Minibinder design against a putative Treponema amidophosphoribosyltransferase

Target sequence (possibly a single domain of the protein): MISETELCMECRENPVIKNVDGTFPLFSYRLWNKELLFLWKIQGIRALSYFFAGLVFKALKQLQLEYLVPVPPRPGKIRKNGWDQIDELCKILKYHYGIKVLPLLERISSTQQKKLNRDERLSTIKSAYVFSNKALLNLPQKLCIIDDVCTTGATLETCAQIIKANTSVEKVYAMTLFAVD

Starting binder, 63 residues: MTKEERIEEAFRDFERKAAELLSDYVSSGPNNNVGSEPYKKFNKAIDREFRKLIRELKEVARQ

Predicted complex (target, then binder):
Amino acid sequence: MISETELCMECRENPVIKNVDGTFPLFSYRLWNKELLFLWKIQGIRALSYFFAGLVFKALKQLQLEYLVPVPPRPGKIRKNGWDQIDELCKILKYHYGIKVLPLLERISSTQQKKLNRDERLSTIKSAYVFSNKALLNLPQKLCIIDDVCTTGATLETCAQIIKANTSVEKVYAMTLFAVD
Amino acid sequence: MTKEERIEEAFRDFERKAAELLSDYVSSGPNNNVGSEPYKKFNKAIDREFRKLIRELKEVARQ
């Protein structure tokens, strides 16, 4: 029998994603990772980026989404051959497909994060991402976050929370090229 | 057909099928986690098509 204490513990350990209104991970990371070197040799990194951009564009159009917010790259996790570089994808989406790319998120350096934590005890310790709207862009009612890999969705939730906390954006969707199951 | 043409055709075929599967996936509505049934259905179908693509490309590369 499941006790009430065990049920409460289970509820607390399975957090609900609250700020992402829909997620659309595309490909299995494990399957694609096995074939990346081969695909790179056959097609090249740029052609693969155009392939991904085409699919992302079709999905965005069907969802009636015109605005995309890239997740900044993680330090030490960037693949040198471009498959993990969301910036390349977003350039194609912007310049070939007319998608409006909003750089609303920045990743703070470990040096800047340590300085901030020392000065503001515990106030910002939970996230390596900060909101940025330096161009004072007019923001839509709905937008999509784009990242390369989804594992638990924690990065997507954190980014969506930051956007909703700092703007009047109502709906935040997320799309990732890959998912780890 | 040249090797280059076979490669381009294989990618174009995969791209067309991926777009169809993606359209069905997006139409199933939003989901809030990776383990959702719409994602599982999409992922199973797209993985099958990807394996077909990889098989064709490897055959072309051997020739």
């Amino acid at each position: 029998m499941i006790s009430e204490t065990e049920l409460c513990m289970e509820c607390r350990e399975n957090p609900v994603i609250k700020n992402v209104d829909g997620t659309f991970p595309l490909f299995s990371y494990r399957l694609w990772n096995k074939e990346l070197l081969f695909l790179w040799k056959i097609q090249g990194i740029r052609a693969l980026s155009y392939f991904f951009a085409g699919l992302v564009f079709k999905a965005l159009k069907q969802l009636q989404l015109e605005y995309l917010v890239p997740v900044p790259p993680r330090p030490g996790k960037i693949r040198k051959n471009g498959w993990d570089q969301i910036d390349e994808l977003c350039k194609i989406l912007k310049y070939h497909y007319g998608i409006k790319v909003l750089p609303l998120l920045e990743r703070i350096s470990s040096t800047q994060q340590k300085k901030l934590n020392r000065d503001e005890r515990l106030s910002t310790i939970k996230s390596a991402y900060v909101f940025s709207n330096k161009a004072l862009l007019n923001l839509p009612q709905k937008l999509c976050i784009i990242d390369d890999v989804c594992t638990t969705g924690a990065t997507l939730e954190t980014c969506a929370q930051i956007i909703k906390a700092n703007t009047s954006v109502e709906k935040v969707y997320a799309m990732t090229l890959f998912a780890v199951d | 057909m040249t090797k280059e043409e076979r490669i381009e055709e294989a990618f174009r075929d995969f791209e067309r099928k991926a777009a169809e599967l993606l359209s069905d996936y997006v139409s199933s509505g939003p989901n809030n986690n990776v383990g959702s049934e719409p994602y599982k259905k999409f992922n199973k179908a797209i993985d099958r098509e990807f394996r077909k693509l990889i098989r064709e490309l490897k055959e072309v590369a051997r020739q």

The site was a largely hydrophobic surface formed by target helices and the F24–F27 stretch. The binder's first helix lay along target F51, L55 and Q62, and its second along target L31, E35 and F38. All structures and binding effects here were computed, not observed. Each variant was built on and compared with the baseline, the best design at that point.

1. A18G with A61G was predicted to be deleterious. In the first helix, binder A18 lost its contact with target L55. In the second, A61 had only grazed target F38, and glycine made no lasting contact. Glycine removes a methyl group and tends to loosen helices, so packing or stability may have suffered.

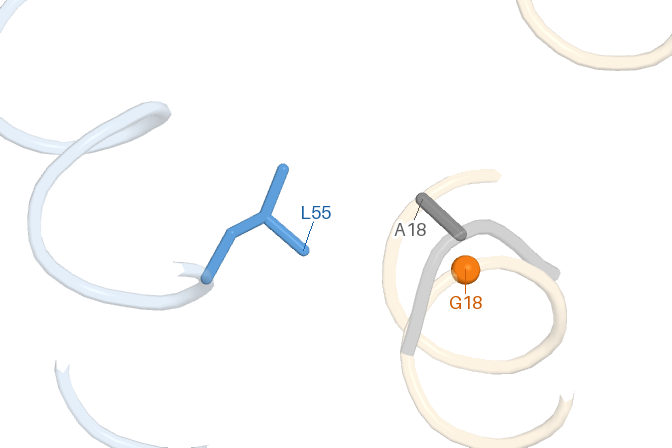
A18G beside target L55, with the old side chain in gray, the new in orange and target residues in blue. Dashes in these pictures mark polar contacts in a single prediction; only those that persist from model to model count as bonds in the text.

2. F42E with K58E, both in the second helix, gave a poorer predicted binder. Binder F42 had rested against target L26, whereas glutamate found no steady partner. Binder E58 still touched target F38, but the lysine's salt bridge to target E35 was gone. Either lost hydrophobic contact or neighbouring negative charges could have been responsible.

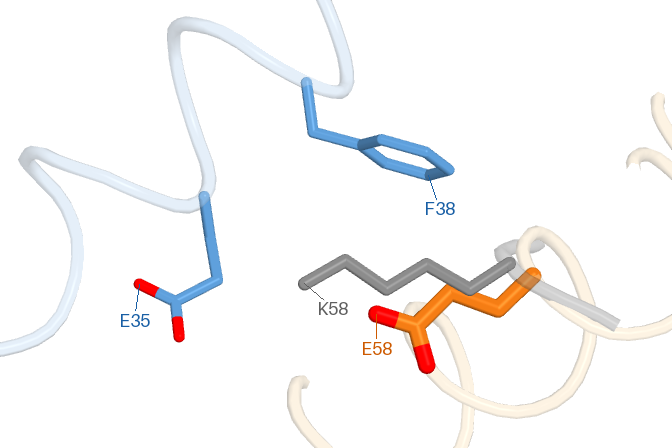
K58E with target E35 and F38.

3. F11S with S27H was predicted to be damaging. Serine at binder position 11 gave up the phenylalanine's contact with target Q43, and nearby binder F14 lost target W32. Further along the first helix, H27 leaned on target Q62 and hydrogen-bonded to its backbone, replacing the serine's bond to that residue. The missing aromatic ring seemed the likelier cause, though it was not tested separately.

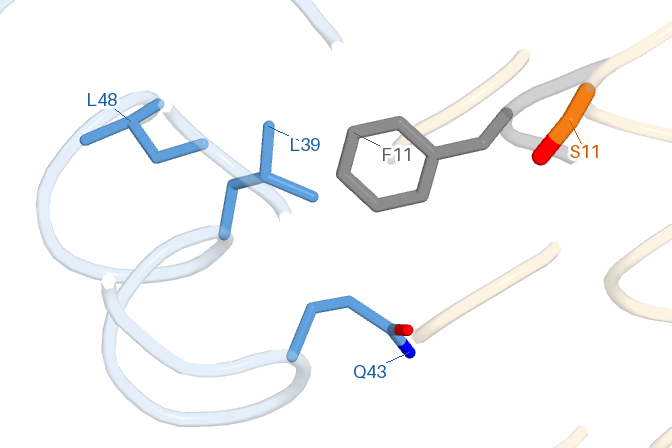
F11S with target L39, Q43 and L48.

4. K58Y was predicted to be strongly deleterious. The tyrosine only brushed target E35 and L39, keeping neither the salt bridge nor the contact with target F38. Binder I54 also lost F38. Both replacements of binder K58 removed the charge pair, and this one disturbed the surrounding packing too, which may explain its larger cost.

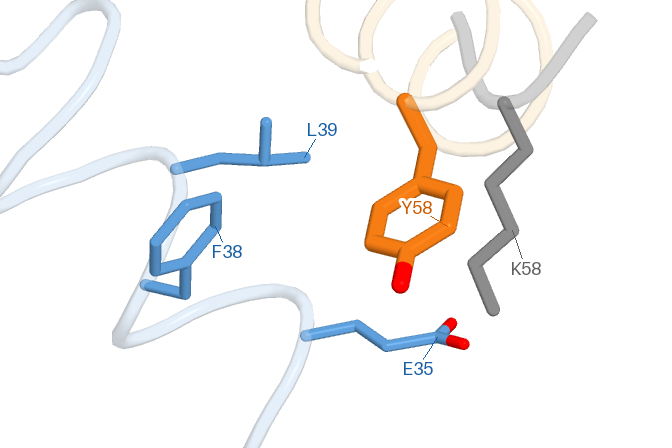
K58Y with target E35, F38 and L39.

5. F11W produced a better predicted binder and became the baseline. Binder W11 retained the contact with target Q43 and extended to target L48 and F51. The larger ring probably covered hydrophobic surface that phenylalanine had left open, consistent with the poorer result when serine occupied this position.

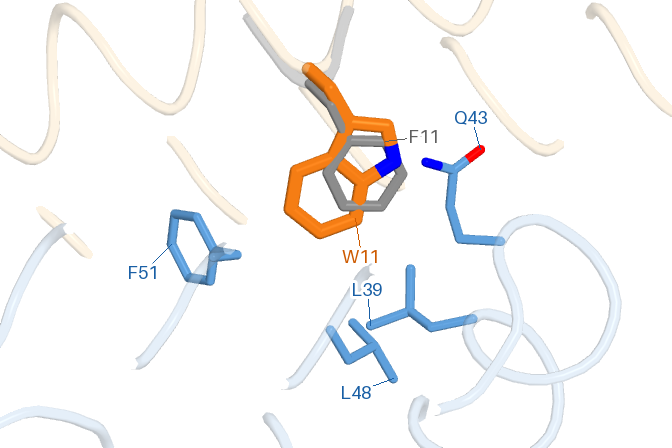
F11W with target L39, Q43, L48 and F51.

6. I54Q was predicted to be neutral, and the baseline was kept. In the second helix, binder I54 had nestled among target E35, F38 and L39, while glutamine touched only F38. Binder W11 moved from target L48 to L39, and binder A18 reached target F51, shifts that may have offset the loss.

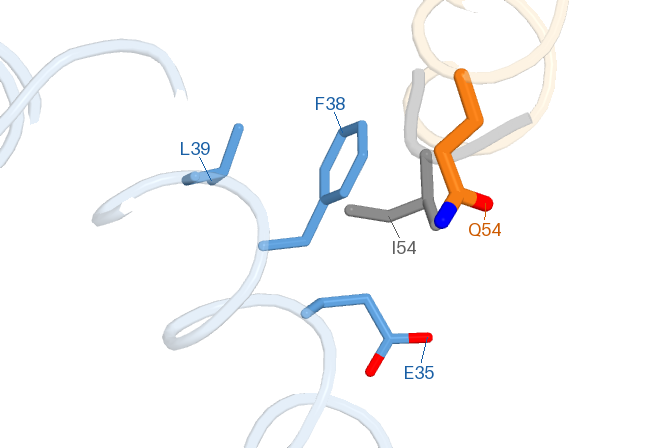
I54Q with target E35, F38 and L39.

7. D47I was a poorer predicted binder. Isoleucine, in the second helix, preserved the aspartate's contact with target L31 and added target W32. Meanwhile binder W11 lost target L48 and binder F14 lost W32. The same losses had accompanied the neutral I54Q, so the contacts did not clearly explain this outcome.

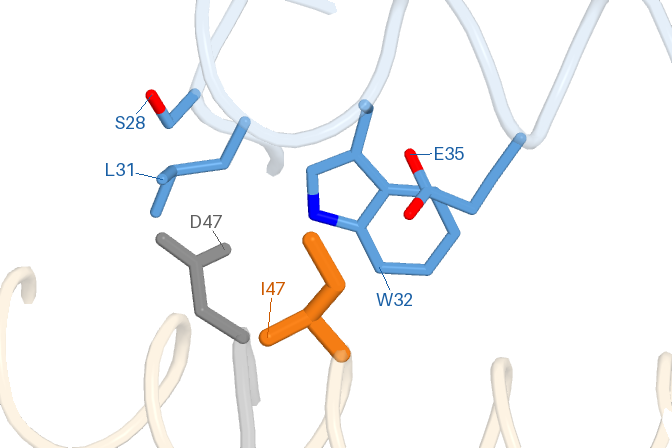
D47I with target S28, L31, W32 and E35.

8. V34Q was predicted to be tolerated, without displacing the baseline. In the loop between the binder's helices, V34 had touched target D181. Glutamine instead met target A179 and hydrogen-bonded to the backbone of target V180, apparently an even trade at the end of the target chain.

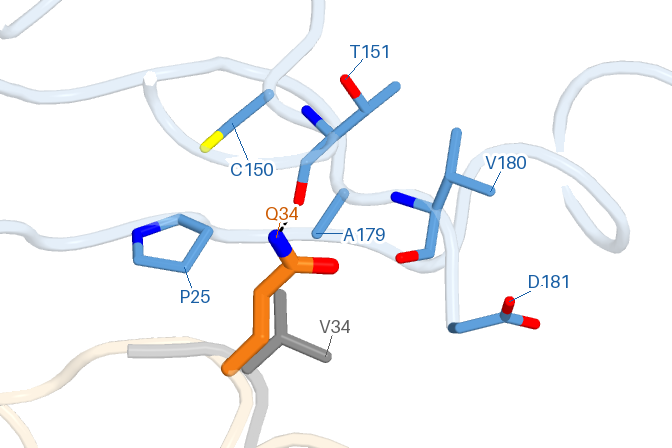
V34Q with target P25, C150, T151, A179, V180 and D181.

9. A19V with Y25L was predicted to be severely damaging, and the binder could not be placed reliably. In the baseline's first helix, A19 had touched target K58, while Y25 lay against target F24 and hydrogen-bonded to the backbone of target P25. Leucine cannot form that side-chain bond and valine suits helices less well than alanine, but this variant could not separate the two effects.

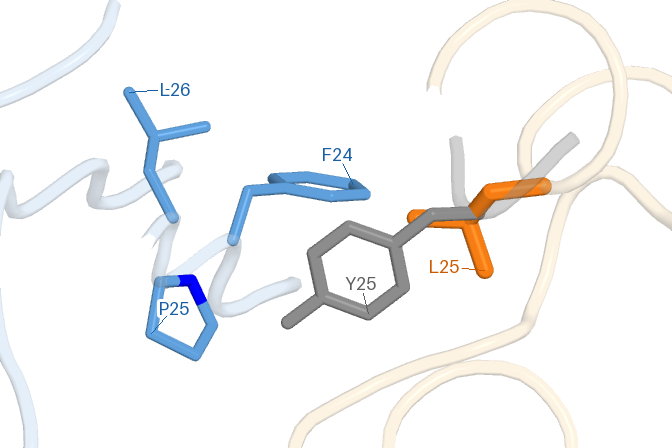
Y25L with target F24, P25 and L26.

10. V26Y with F50L gave a far poorer predicted binder, again with no dependable binding arrangement. In the first helix, binder V26 had fitted among target A59, Q62 and L63. In the second, binder F50 had spanned target L31, W32, E35 and L39. Tyrosine may have been too bulky for the former space, or leucine too small for the latter.

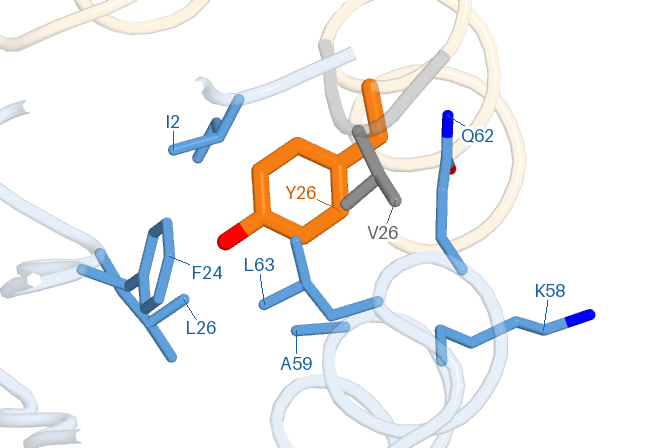
V26Y with target I2, F24, L26, K58, A59, Q62 and L63.

11. D47T with L57F was predicted to be neutral and was not carried forward. Binder T47 stayed against target L31 and hydrogen-bonded to target W32. Near the end of the second helix, F57 exchanged the leucine's contact with target F38 for target L39, I42 and Q43. Threonine's polarity may have suited position 47 better than isoleucine had, although L57F could also have masked a cost.

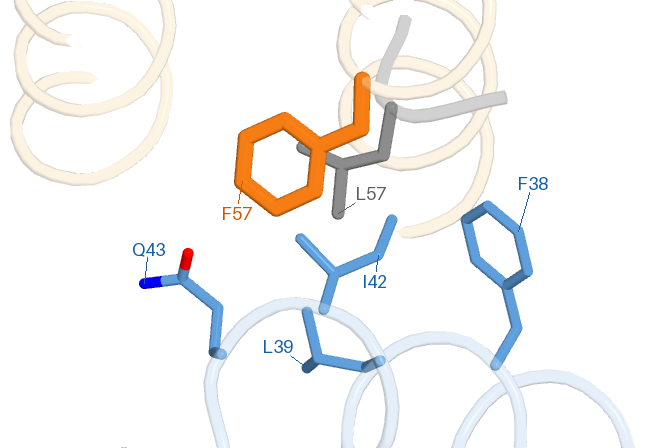
L57F with target F38, L39, I42 and Q43.

12. A19L with N32Q was predicted to be beneficial, and both mutations entered the baseline. Binder L19 kept the contact with target K58 and reached the hydrophobic target L55. In the binder's loop, Q32 remained against target F24, as asparagine had, and gained hydrogen bonds to target T23, including one between backbones. Binder P30 also settled against target L63, while binder S27 lost its bond to target Q62. Fuller helix packing, a better anchored loop, or both could account for the gain.

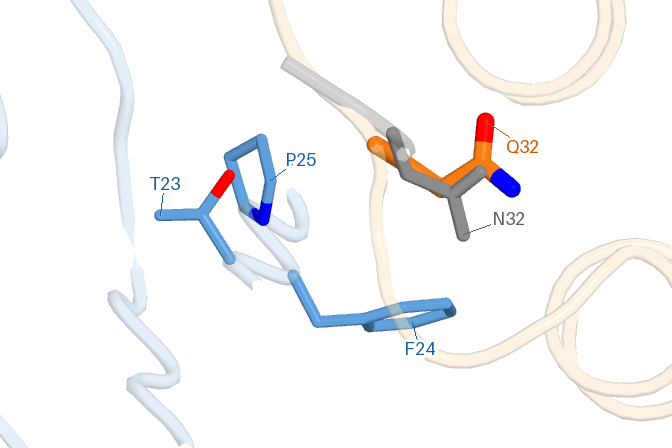
N32Q with target T23, F24 and P25.

13. V26N with I46L was predicted to be strongly deleterious. The binder shifted on the target. Its V26 had been surrounded by target F24, A59, Q62 and L63, of which asparagine retained only L63. In the second helix, position 46 moved from target F27 to L26, and binder W11 and F14 lost contacts as well. A polar amide probably fitted the mostly nonpolar pocket badly, though I46L may have contributed.

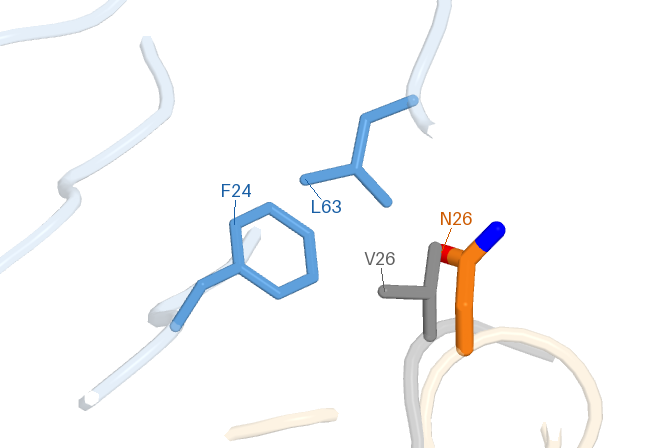
V26N with target F24 and L63, the old binder laid onto the new pose.

14. Y25L alone was a far poorer predicted binder. No trustworthy placement emerged once binder Y25 was removed from target F24 and the P25 backbone. Hydrophobic bulk was evidently not enough, suggesting a need for the ring, the hydrogen bond or both. This mutation could therefore have accounted for variant 9 without any harm from A19V.

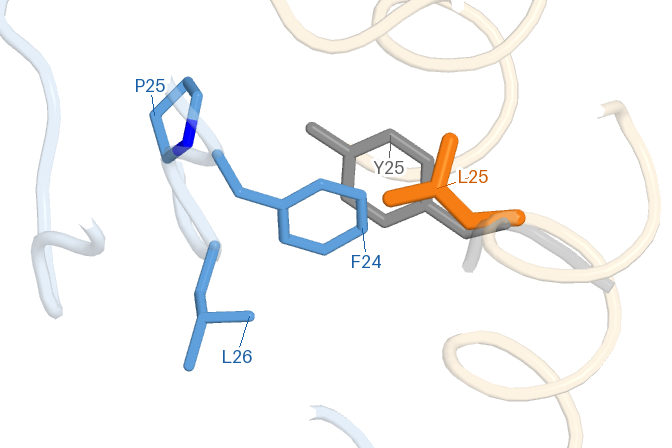
Y25L with target F24, P25 and L26, the variant laid onto the earlier design's pose.

15. F14E was predicted to be severely damaging. In the first helix, binder F14 had lain against the rings of target W32 and F51, and glutamate held neither. Binder W11 also lost target Q43. A charged group was probably a poor match for this aromatic surface.

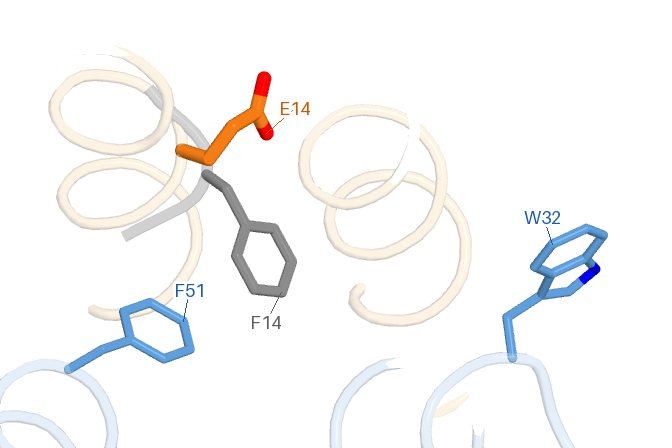
F14E with target W32 and F51.

The best design was variant 12, carrying F11W, A19L and N32Q. It was a far better predicted binder than the start, with a confidently modelled interface.

Final binder: MTKEERIEEAWRDFERKALELLSDYVSSGPNQNVGSEPYKKFNKAIDREFRKLIRELKEVARQ

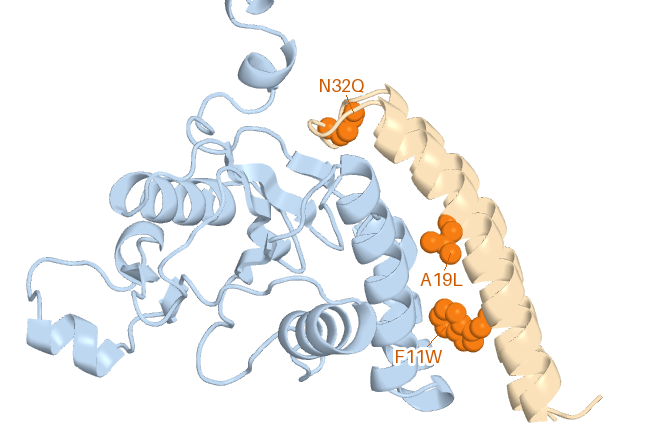
The final complex, with the target in pale blue, the binder in pale orange and side chains that differ from the start as orange spheres.

The predictions favored aromatic side chains on the binder's first helix: tryptophan at 11 against target Q43, L48 and F51, phenylalanine at 14 against target W32 and F51, and tyrosine at 25 against target F24 and P25. On the second helix, they favored lysine at 58, paired with target E35 and lying against target F38.

Evidence from paired mutations was less specific. It supported leucine at binder position 19 near target L55 together with glutamine at 32 beside target T23, and suggested keeping the compact, nonpolar V26 and the broad ring of F50. Binder positions 34 and 54 accepted glutamine without predicted gain.

The predictions argued against glutamate at binder position 14, leucine at 25, isoleucine at 47 and loss of the positive charge at 58, and more tentatively against glycine in the helices.